The target was the bleomycin resistance protein, and the binder was a minibinder of 65 residues.

Target sequence: MEARLYVYLSYADAPAALEWLQEVGFEIVRRQDGPNDTVVHAEARMGEAVVMLASSDAGYQRPPLVGQSTGQGLYLLVGDVDDFHRRAVAAGGISVIEPEDTEWGSRRSRVLDPQGQEWSAGTYQPGS

Starting binder sequence: DPLDEVDRRTDDPELRRLARALIRRALANGMTPARARIIVRGIVIGSPEERAWKIRYYERWLAEQ

Folding the sequences together gives this model.
């Protein structure tokens, strides 16, 4: 069976998340608004990377996650890790790993967006 | 106005005070109002501990600019 993976992000303030993504360099390619300043569905793209996001769903509950990190994050393969990190932090992201060279010959960084989603950027191509 | 955004986003007097002080410093350091509003909308989200942590992060970050 063949599959493609797309991330779906749930935000307390999806309009603000879209503004941060635009400041970082994403293009908003779909946006459907709902009532009370919500976003029912949006898609943001950077090159071939596409993320889906919406205002958080209030109709169900999840078990609480424990710890300081969820252990999950997005990974963007980018050509210029330093430029991505600089843009992300300048737009209000929180640097948690400054751009660095890894022992494996790649470069990487990590930010939290203003609402706590983890975004890694790197030069390592996974799955190859 | 990013300062007005703080007041719209929280009724907590302590969070208002800390966030407004942060945003005044950010604007004085040349941050655009649009980016300042993104920060405001982020720092009011989460638990009181998370909000305090984010404010301290941004205060340190601005001090290094």
């Amino acid at each position: 069976m063949e599959a493609r993976l797309y991330v779906y992000l749930s935000y307390a303030d999806a309009p603000a998340a879209l503004e941060w993504l635009q400041e970082v360099g994403f293009e908003i390619v779909r946006r459907q608004d709902g009532p009370n300043d919500t976003v029912v569905h949006a898609e943001a793209r950077m090159g071939e990377a596409v993320v889906m996001l919406a205002s958080s769903d209030a109709g169900y509950q999840r078990p609480p996650l424990v710890g300081q990190s969820t252990g999950q994050g997005l990974y963007l393969l980018v050509g210029d890790v330093d430029d991505f990190h600089r843009r992300a932090v300048a737009a209000g992201g929180i640097s948690v790993i400054e751009p660095e060279d890894t022992e494996w010959g790649s470069r990487r960084s990590r930010v939290l967006d203003p609402q706590g989603q983890e975004w890694s950027a790197g030069t390592y191509q996974p799955g190859s | 106005d990013p300062l007005d955004e703080v007041d719209r986003r929280t009724d907590d007097p302590e969070l208002r005070r800390l966030a407004r002080a942060l945003i005044r410093r950010a604007l004085a350091n040349g941050m655009t109002p649009a980016r300042a509003r993104i920060i405001v909308r982020g720092i009011v989200i989460g638990s009181p501990e998370e909000r305090a942590w984010k404010i301290r992060y941004y205060e340190r970050w601005l001090a290094e600019q």

All structures and outcomes described here were predicted by computation, and none was measured in an experiment.

The first mutant, I38→Q, was predicted to impair binding severely. In the starting design, I38 on the binder's third helix lay against the target's E19 and W20. With glutamine there, the binder could not be placed reliably on the target. A polar amide was probably a poor replacement for a hydrocarbon side chain beside the tryptophan ring, and the starting sequence remained the working design.

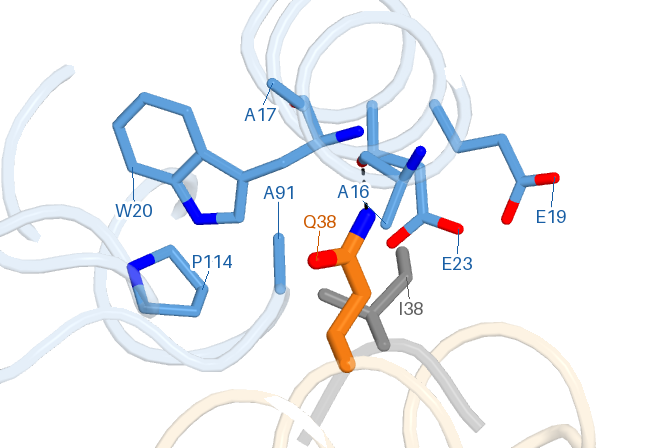
I38→Q is shown near target A16, E19, W20 and E23, with the old side chain in gray, the new one in orange and target residues in blue. In every panel, a dashed line is a polar contact in that particular model; only those that persist from model to model count as bonds in the text.

For K54→A/Y57→L, the prediction was a large impairment of binding. Both original residues, on the binder's fourth helix, rested against target I94, and Y57 also formed a hydrogen bond to the backbone of target S95. The mutant had no dependable bound arrangement. Alanine lacks the long stem of lysine, and leucine has neither a ring nor a hydroxyl, so either substitution could have been responsible.

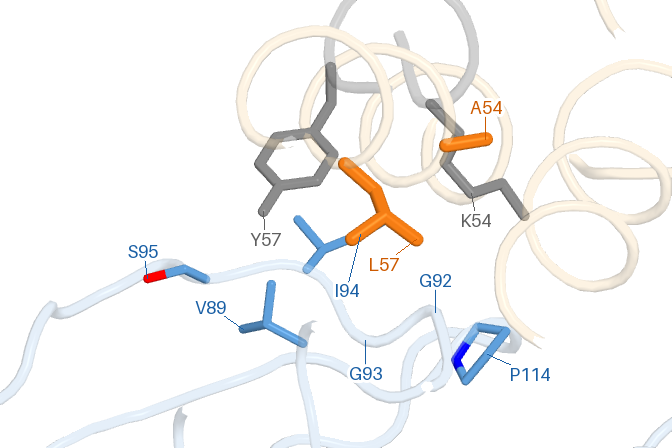
K54→A/Y57→L is overlaid on the working design's pose, near target V89, I94, S95 and P114.

R9→Q/I38→Q was likewise predicted to impair binding greatly, and its position on the target was uncertain. Glutamine could not replace the salt bridge between R9, on the binder's first helix, and target D13. However, I38→Q had been damaging by itself, so this mutant revealed little about the worth of R9.

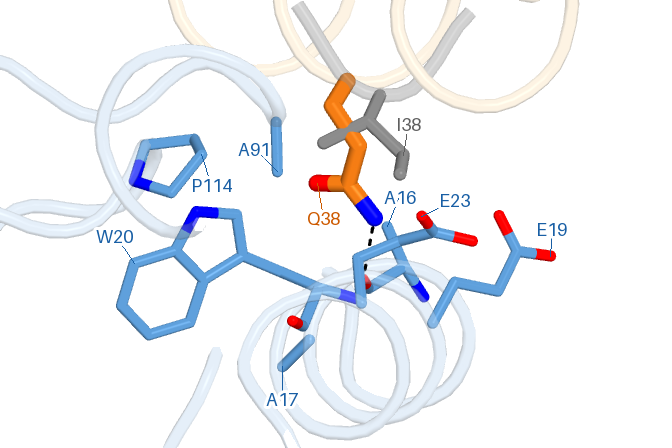
The I38→Q substitution appears with target A16, E19, W20 and P114.

Y58→R, on the fourth helix, was predicted to improve binding. The tyrosine had touched target G92 and I94 and formed a hydrogen bond to the G92 backbone. Arginine gave up I94 but stayed against G92, hydrogen bonding to the backbone at target V89, G92 and G93. Its guanidinium group can donate hydrogen bonds in several directions, which probably suited the exposed carbonyls where this target helix ends in a loop. The mutant became the working design.

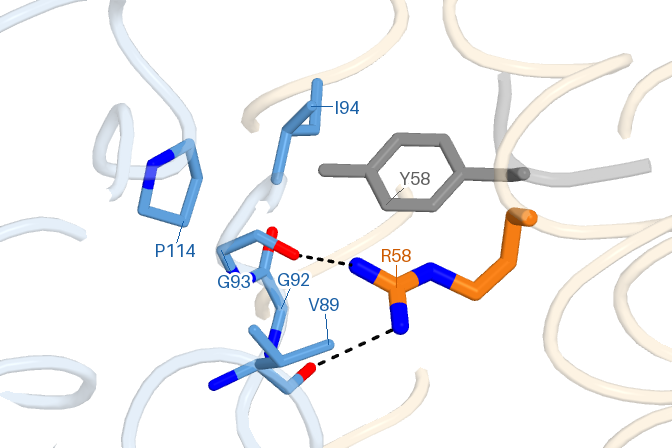
Y58→R is drawn beside target V89, G92, G93 and I94.

A large impairment of binding was predicted for I38→A. In the working design, the isoleucine contacted target P114 as well as E19 and W20, whereas the alanine mutant yielded no trustworthy complex. Alanine is nonpolar and favors helices, so the likely problem was its size. Together with the glutamine result, this suggested that the site needed both bulk and hydrophobic character.

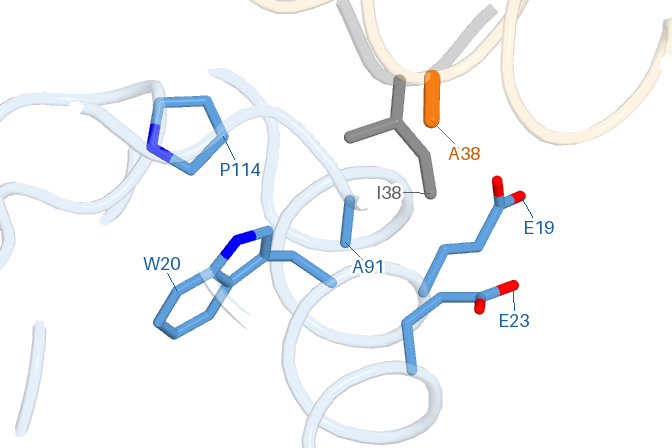
I38→A is shown among target E19, W20, A91 and P114.

Y57→P was predicted to impair binding sharply, leaving no well-defined bound position. The substitution removed the ring that lay against target I94 and the hydroxyl available to the target's S95 backbone. Proline also lacks the amide hydrogen needed within a helix, so distortion of the binder's fourth helix may have mattered as much as the missing contacts.

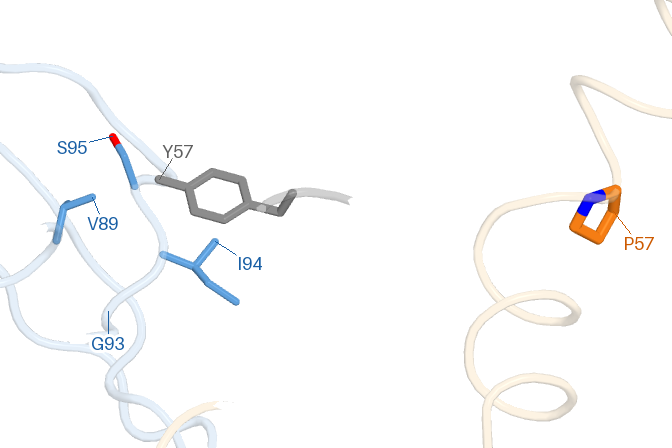
Y57→P is superimposed on the working design's pose, beside target V89, I94 and S95.

The mutant Y57→D/R58→T was predicted to impair binding heavily and could not be positioned with confidence. Aspartate offered a short, charged side chain where tyrosine had covered the hydrophobic target residue I94. Threonine was probably too short to reach the target backbone from V89 to G93, as arginine had done. The separate costs of the substitutions could not be distinguished.

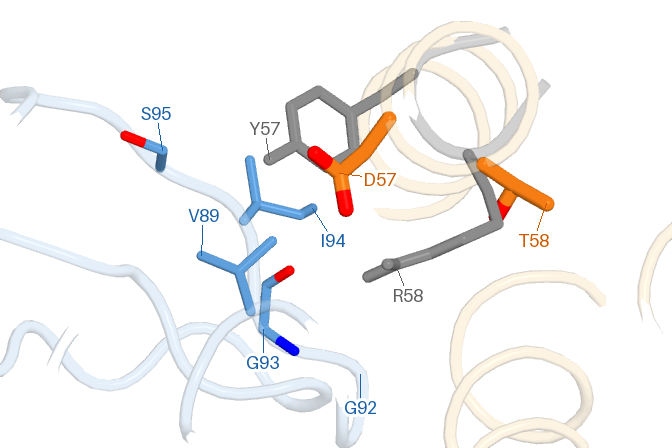
Y57→D/R58→T is overlaid on the working design's pose, with target V89, G92, G93, I94 and S95.

With R35→Q/I38→Q, binding was again predicted to be greatly impaired, although this time the contacts could be examined. R35, on the binder's third helix, had formed a salt bridge with target E23 and lain across target A90 and A91. Q35 kept only the A90 contact. Q38 still touched target W20 and P114, and traded its E19 contact for a hydrogen bond to the target's A16 backbone. Nearby, binder I39 lost contact with target G92. The new hydrogen bond evidently did not offset the losses.

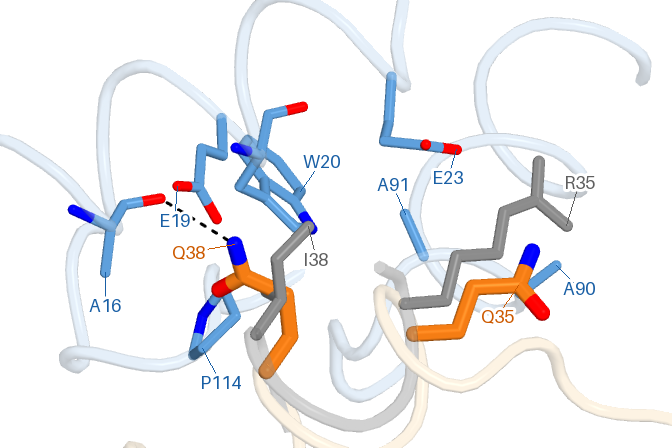
R35→Q/I38→Q is shown with target A16, W20, E23, A90 and P114.

R58→Q alone was predicted to impair binding substantially, and no reliable complex emerged. Glutamine can donate hydrogen bonds, but it is shorter than arginine and uncharged, and apparently could not take over the interactions with the backbone of target V89, G92 and G93. Because the original tyrosine had also supported a bound complex, reach and a broad, flat end group may have counted for more here than polarity alone.

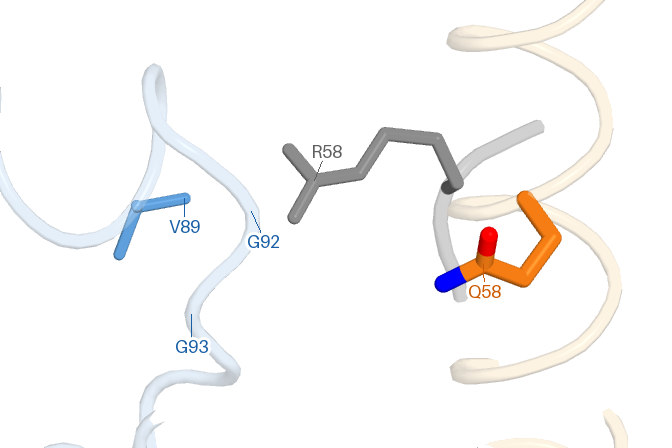
R58→Q appears beside target V89, G92 and G93.

The prediction for R9→K/K54→E was a severe impairment of binding, with the binder's placement left unresolved. Lysine preserved the positive charge with which R9 had paired with target D13, though with a different geometry. Glutamate reversed the charge of K54 and shortened the stem that lay on target I94. The reversal was chemically the more drastic substitution, but neither was tested alone.

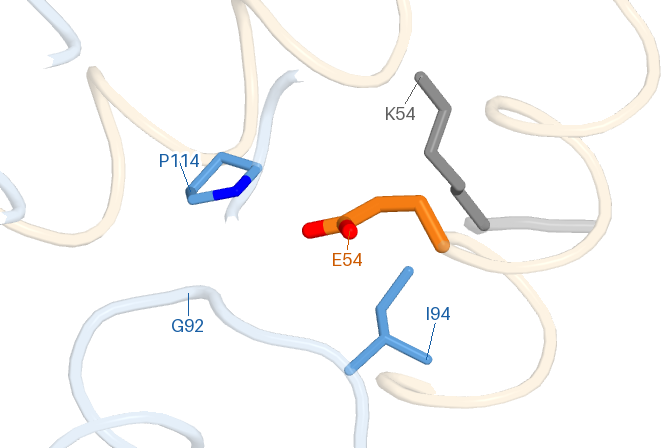
K54→E is superimposed on the working design's pose, near target G92, I94 and P114.

I38→L/W53→F was predicted to improve binding. L38 kept the contact with target E19 and gained A16, while leaving W20 and P114. On the fourth helix, F53 lay against target I94 as the tryptophan had. Elsewhere, binder R35 and K54 gained hydrogen bonds to the backbone of target A90 and P114, respectively, and binder I39 shifted from target G92 to A91. Both substitutions preserved hydrophobic character while altering shape, which may have let the helices settle more favorably, although neither could be credited individually. This mutant, which retained R58, became the working design.

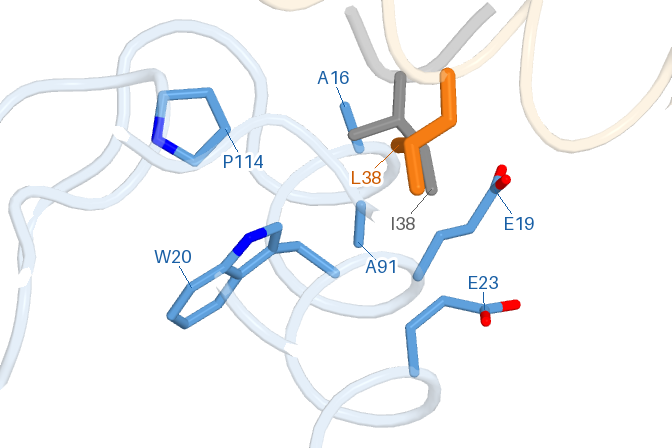
The I38→L substitution is drawn among target A16, E19, W20 and P114.

R41→Q/F53→Y was predicted to impair binding markedly. R41, on the binder's third helix, had formed salt bridges with target D13 and E19 and rested on A16, whereas glutamine only grazed A16 and E19. Y53 retained target I94 and also reached V66 and G67. Binder R37 now paired with target E19, binder L38 moved from target A16 toward E23 and A91, and binder I39 lost A91. The vanished R41 salt bridges were a plausible cause, although the added hydroxyl at position 53 could also have contributed.

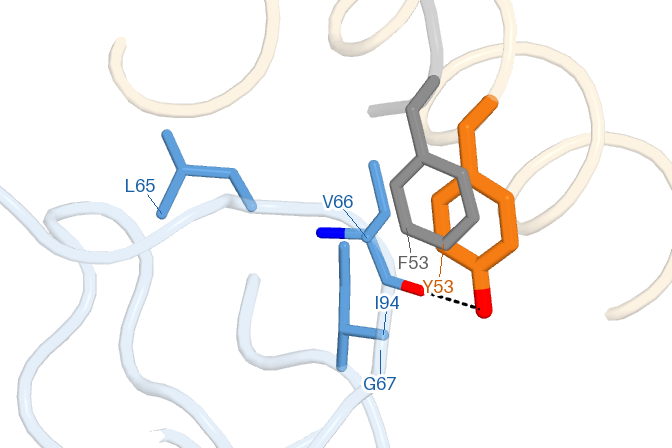
The F53→Y substitution is shown with target L65, V66, G67 and I94.

For R35→Y/F53→R, too, a large impairment of binding was predicted, and the binder found no convincing position. Tyrosine could not reproduce the salt bridge from R35 to target E23, and it put a rigid ring where a flexible chain had contacted target A90 and A91. Meanwhile, arginine introduced a charge where F53 had met target I94. Either mismatch might have been sufficient.

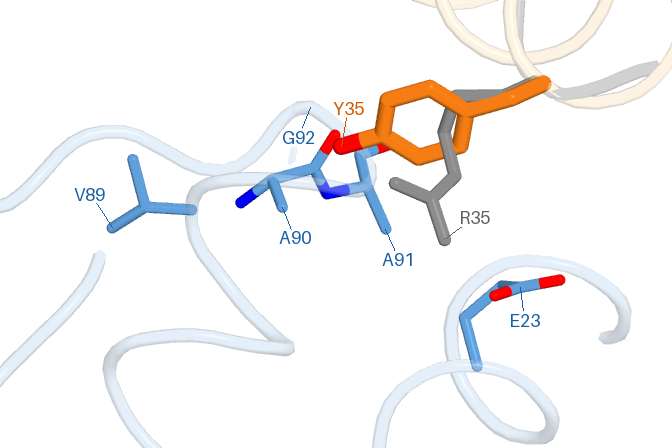
R35→Y is overlaid on the working design's pose, beside target E23, A90 and A91.

R9→I/F53→L was predicted to impair binding considerably. I9 made no lasting contact with the target, so the salt bridge from this position to D13 was gone. L53 touched target V66 instead of I94, and binder I39 lost target A91. Leucine's departure from I94 hinted that hydrophobicity without a ring was insufficient at position 53, but the simultaneous loss of R9 left that uncertain.

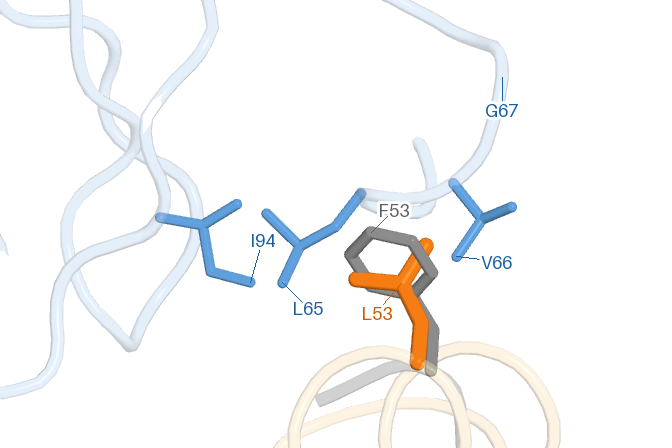
The F53→L substitution appears near target L65, V66, G67 and I94.

On its own, F53→R was predicted to impair binding strongly. Like leucine, arginine contacted target V66 rather than I94. Binder L38 gained contacts with target W20 and A91, but binder R35 lost its hydrogen bond to the target's A90 backbone, and binder I39 lost A91. A substitution on the fourth helix had thus altered contacts along the third. The result supported the inference that an aromatic ring against I94 helped seat the whole binder.

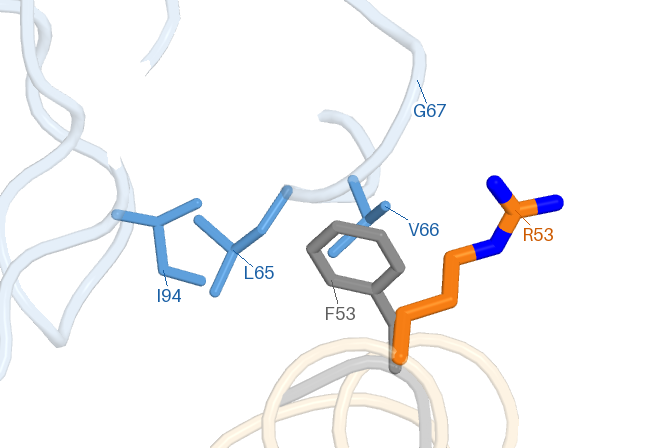
F53→R is drawn with target L65, V66, G67 and I94.

Binding was predicted to be severely impaired by E50→K/R58→L, for which no credible complex was obtained. E50, on the binder's fourth helix, had formed a salt bridge with target R62, and it both touched target L65 and hydrogen bonded to its backbone. Lysine would be expected to repel R62. Leucine, in turn, had no side-chain donors for the target backbone held by R58. Since R58→Q had already been costly alone, the effect of the charge reversal remained unknown.

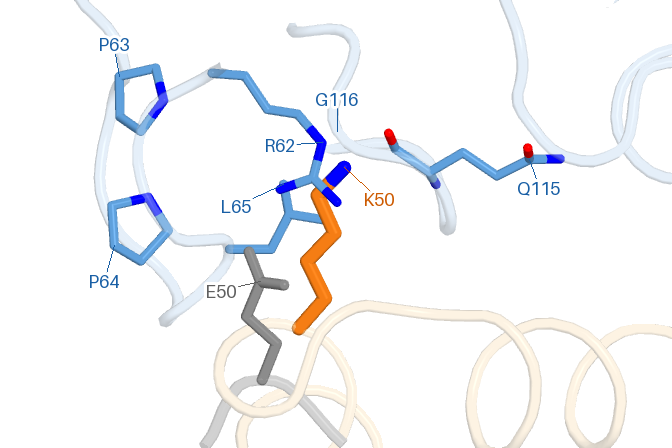
E50→K is superimposed on the working design's pose, near target R62, P64 and L65.

R41→F was predicted to impair binding greatly. Whereas the arginine had bridged target D13 and E19 and lain against A16, phenylalanine maintained no contact with the target. Binder R35 lost its A90 hydrogen bond and A91 contact, and binder L38 lost target A16. Binder R37 again paired with target E19, without rescuing the mutant. An uncharged ring apparently had little to offer this acidic patch.

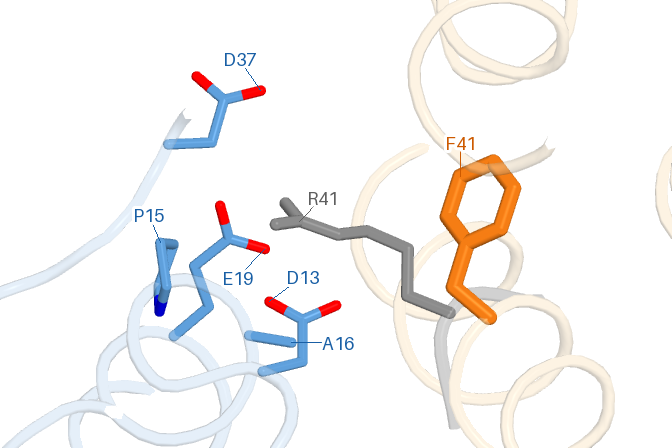
R41→F is shown facing target D13, A16, E19 and D37.

R41→H was also predicted to impair binding to a large degree, and the binder's location became uncertain. Histidine is polar, but it is shorter than arginine and mostly uncharged at neutral pH. Taken with the glutamine and phenylalanine mutants, this suggested that spanning target D13 and E19 required a long, positively charged side chain.

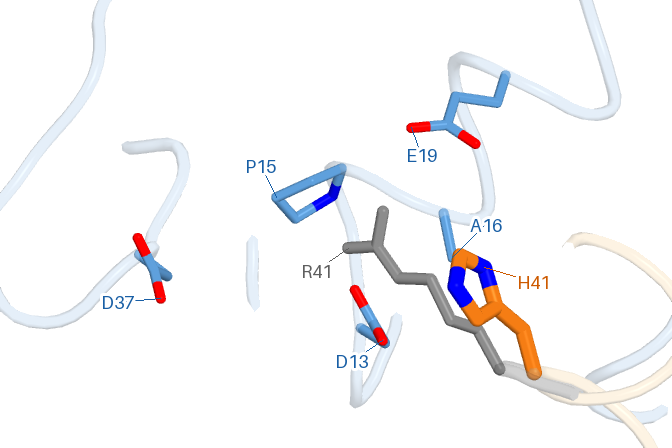
R41→H appears with target D13, P15, A16, E19 and D37.

The best design overall therefore carried I38→L/W53→F/Y58→R. It was predicted to bind far better than the starting design, and its interface was modelled with confidence.

Final binder sequence: DPLDEVDRRTDDPELRRLARALIRRALANGMTPARARLIVRGIVIGSPEERAFKIRYRERWLAEQ

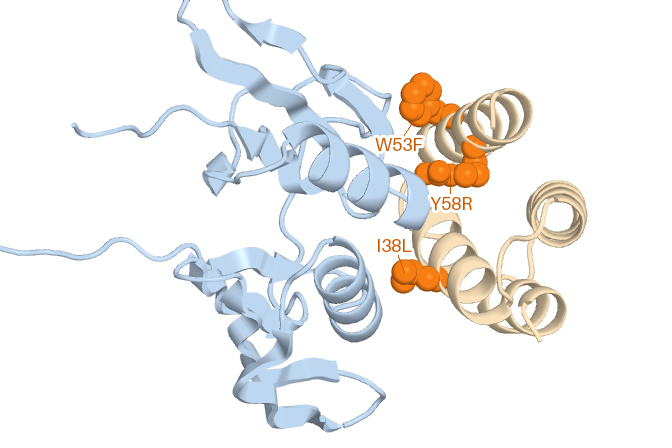
The whole final complex is shown with the target in pale blue, the binder in pale orange and the side chains that differ from the start as orange spheres.

For this target, the predictions favored a binder that combined hydrophobic packing with long, charged side chains. On the binder's third helix, they favored arginine at position 41 for target D13 and E19, and a bulky aliphatic residue at position 38, with leucine lying against target A16 and E19 in the best design. On the fourth helix, they favored an aromatic ring at position 53 against target I94, tyrosine at 57 for I94 and the S95 backbone, and arginine at 58 for the target backbone at V89, G92 and G93.

Binder R9, R35 and E50 supplied complementary charges for target D13, E23 and R62, respectively, and binder K54 contacted target I94 and the P114 backbone. The case for keeping them was less direct, because each was replaced only alongside another substitution. Binder I39, I45 and W61 added hydrophobic contacts but were never varied. The clearest features to avoid, according to the predictions, were a small or polar residue at position 38, an uncharged replacement at 41, arginine in place of the ring at 53, proline at 57 and a shorter side chain in place of arginine at 58.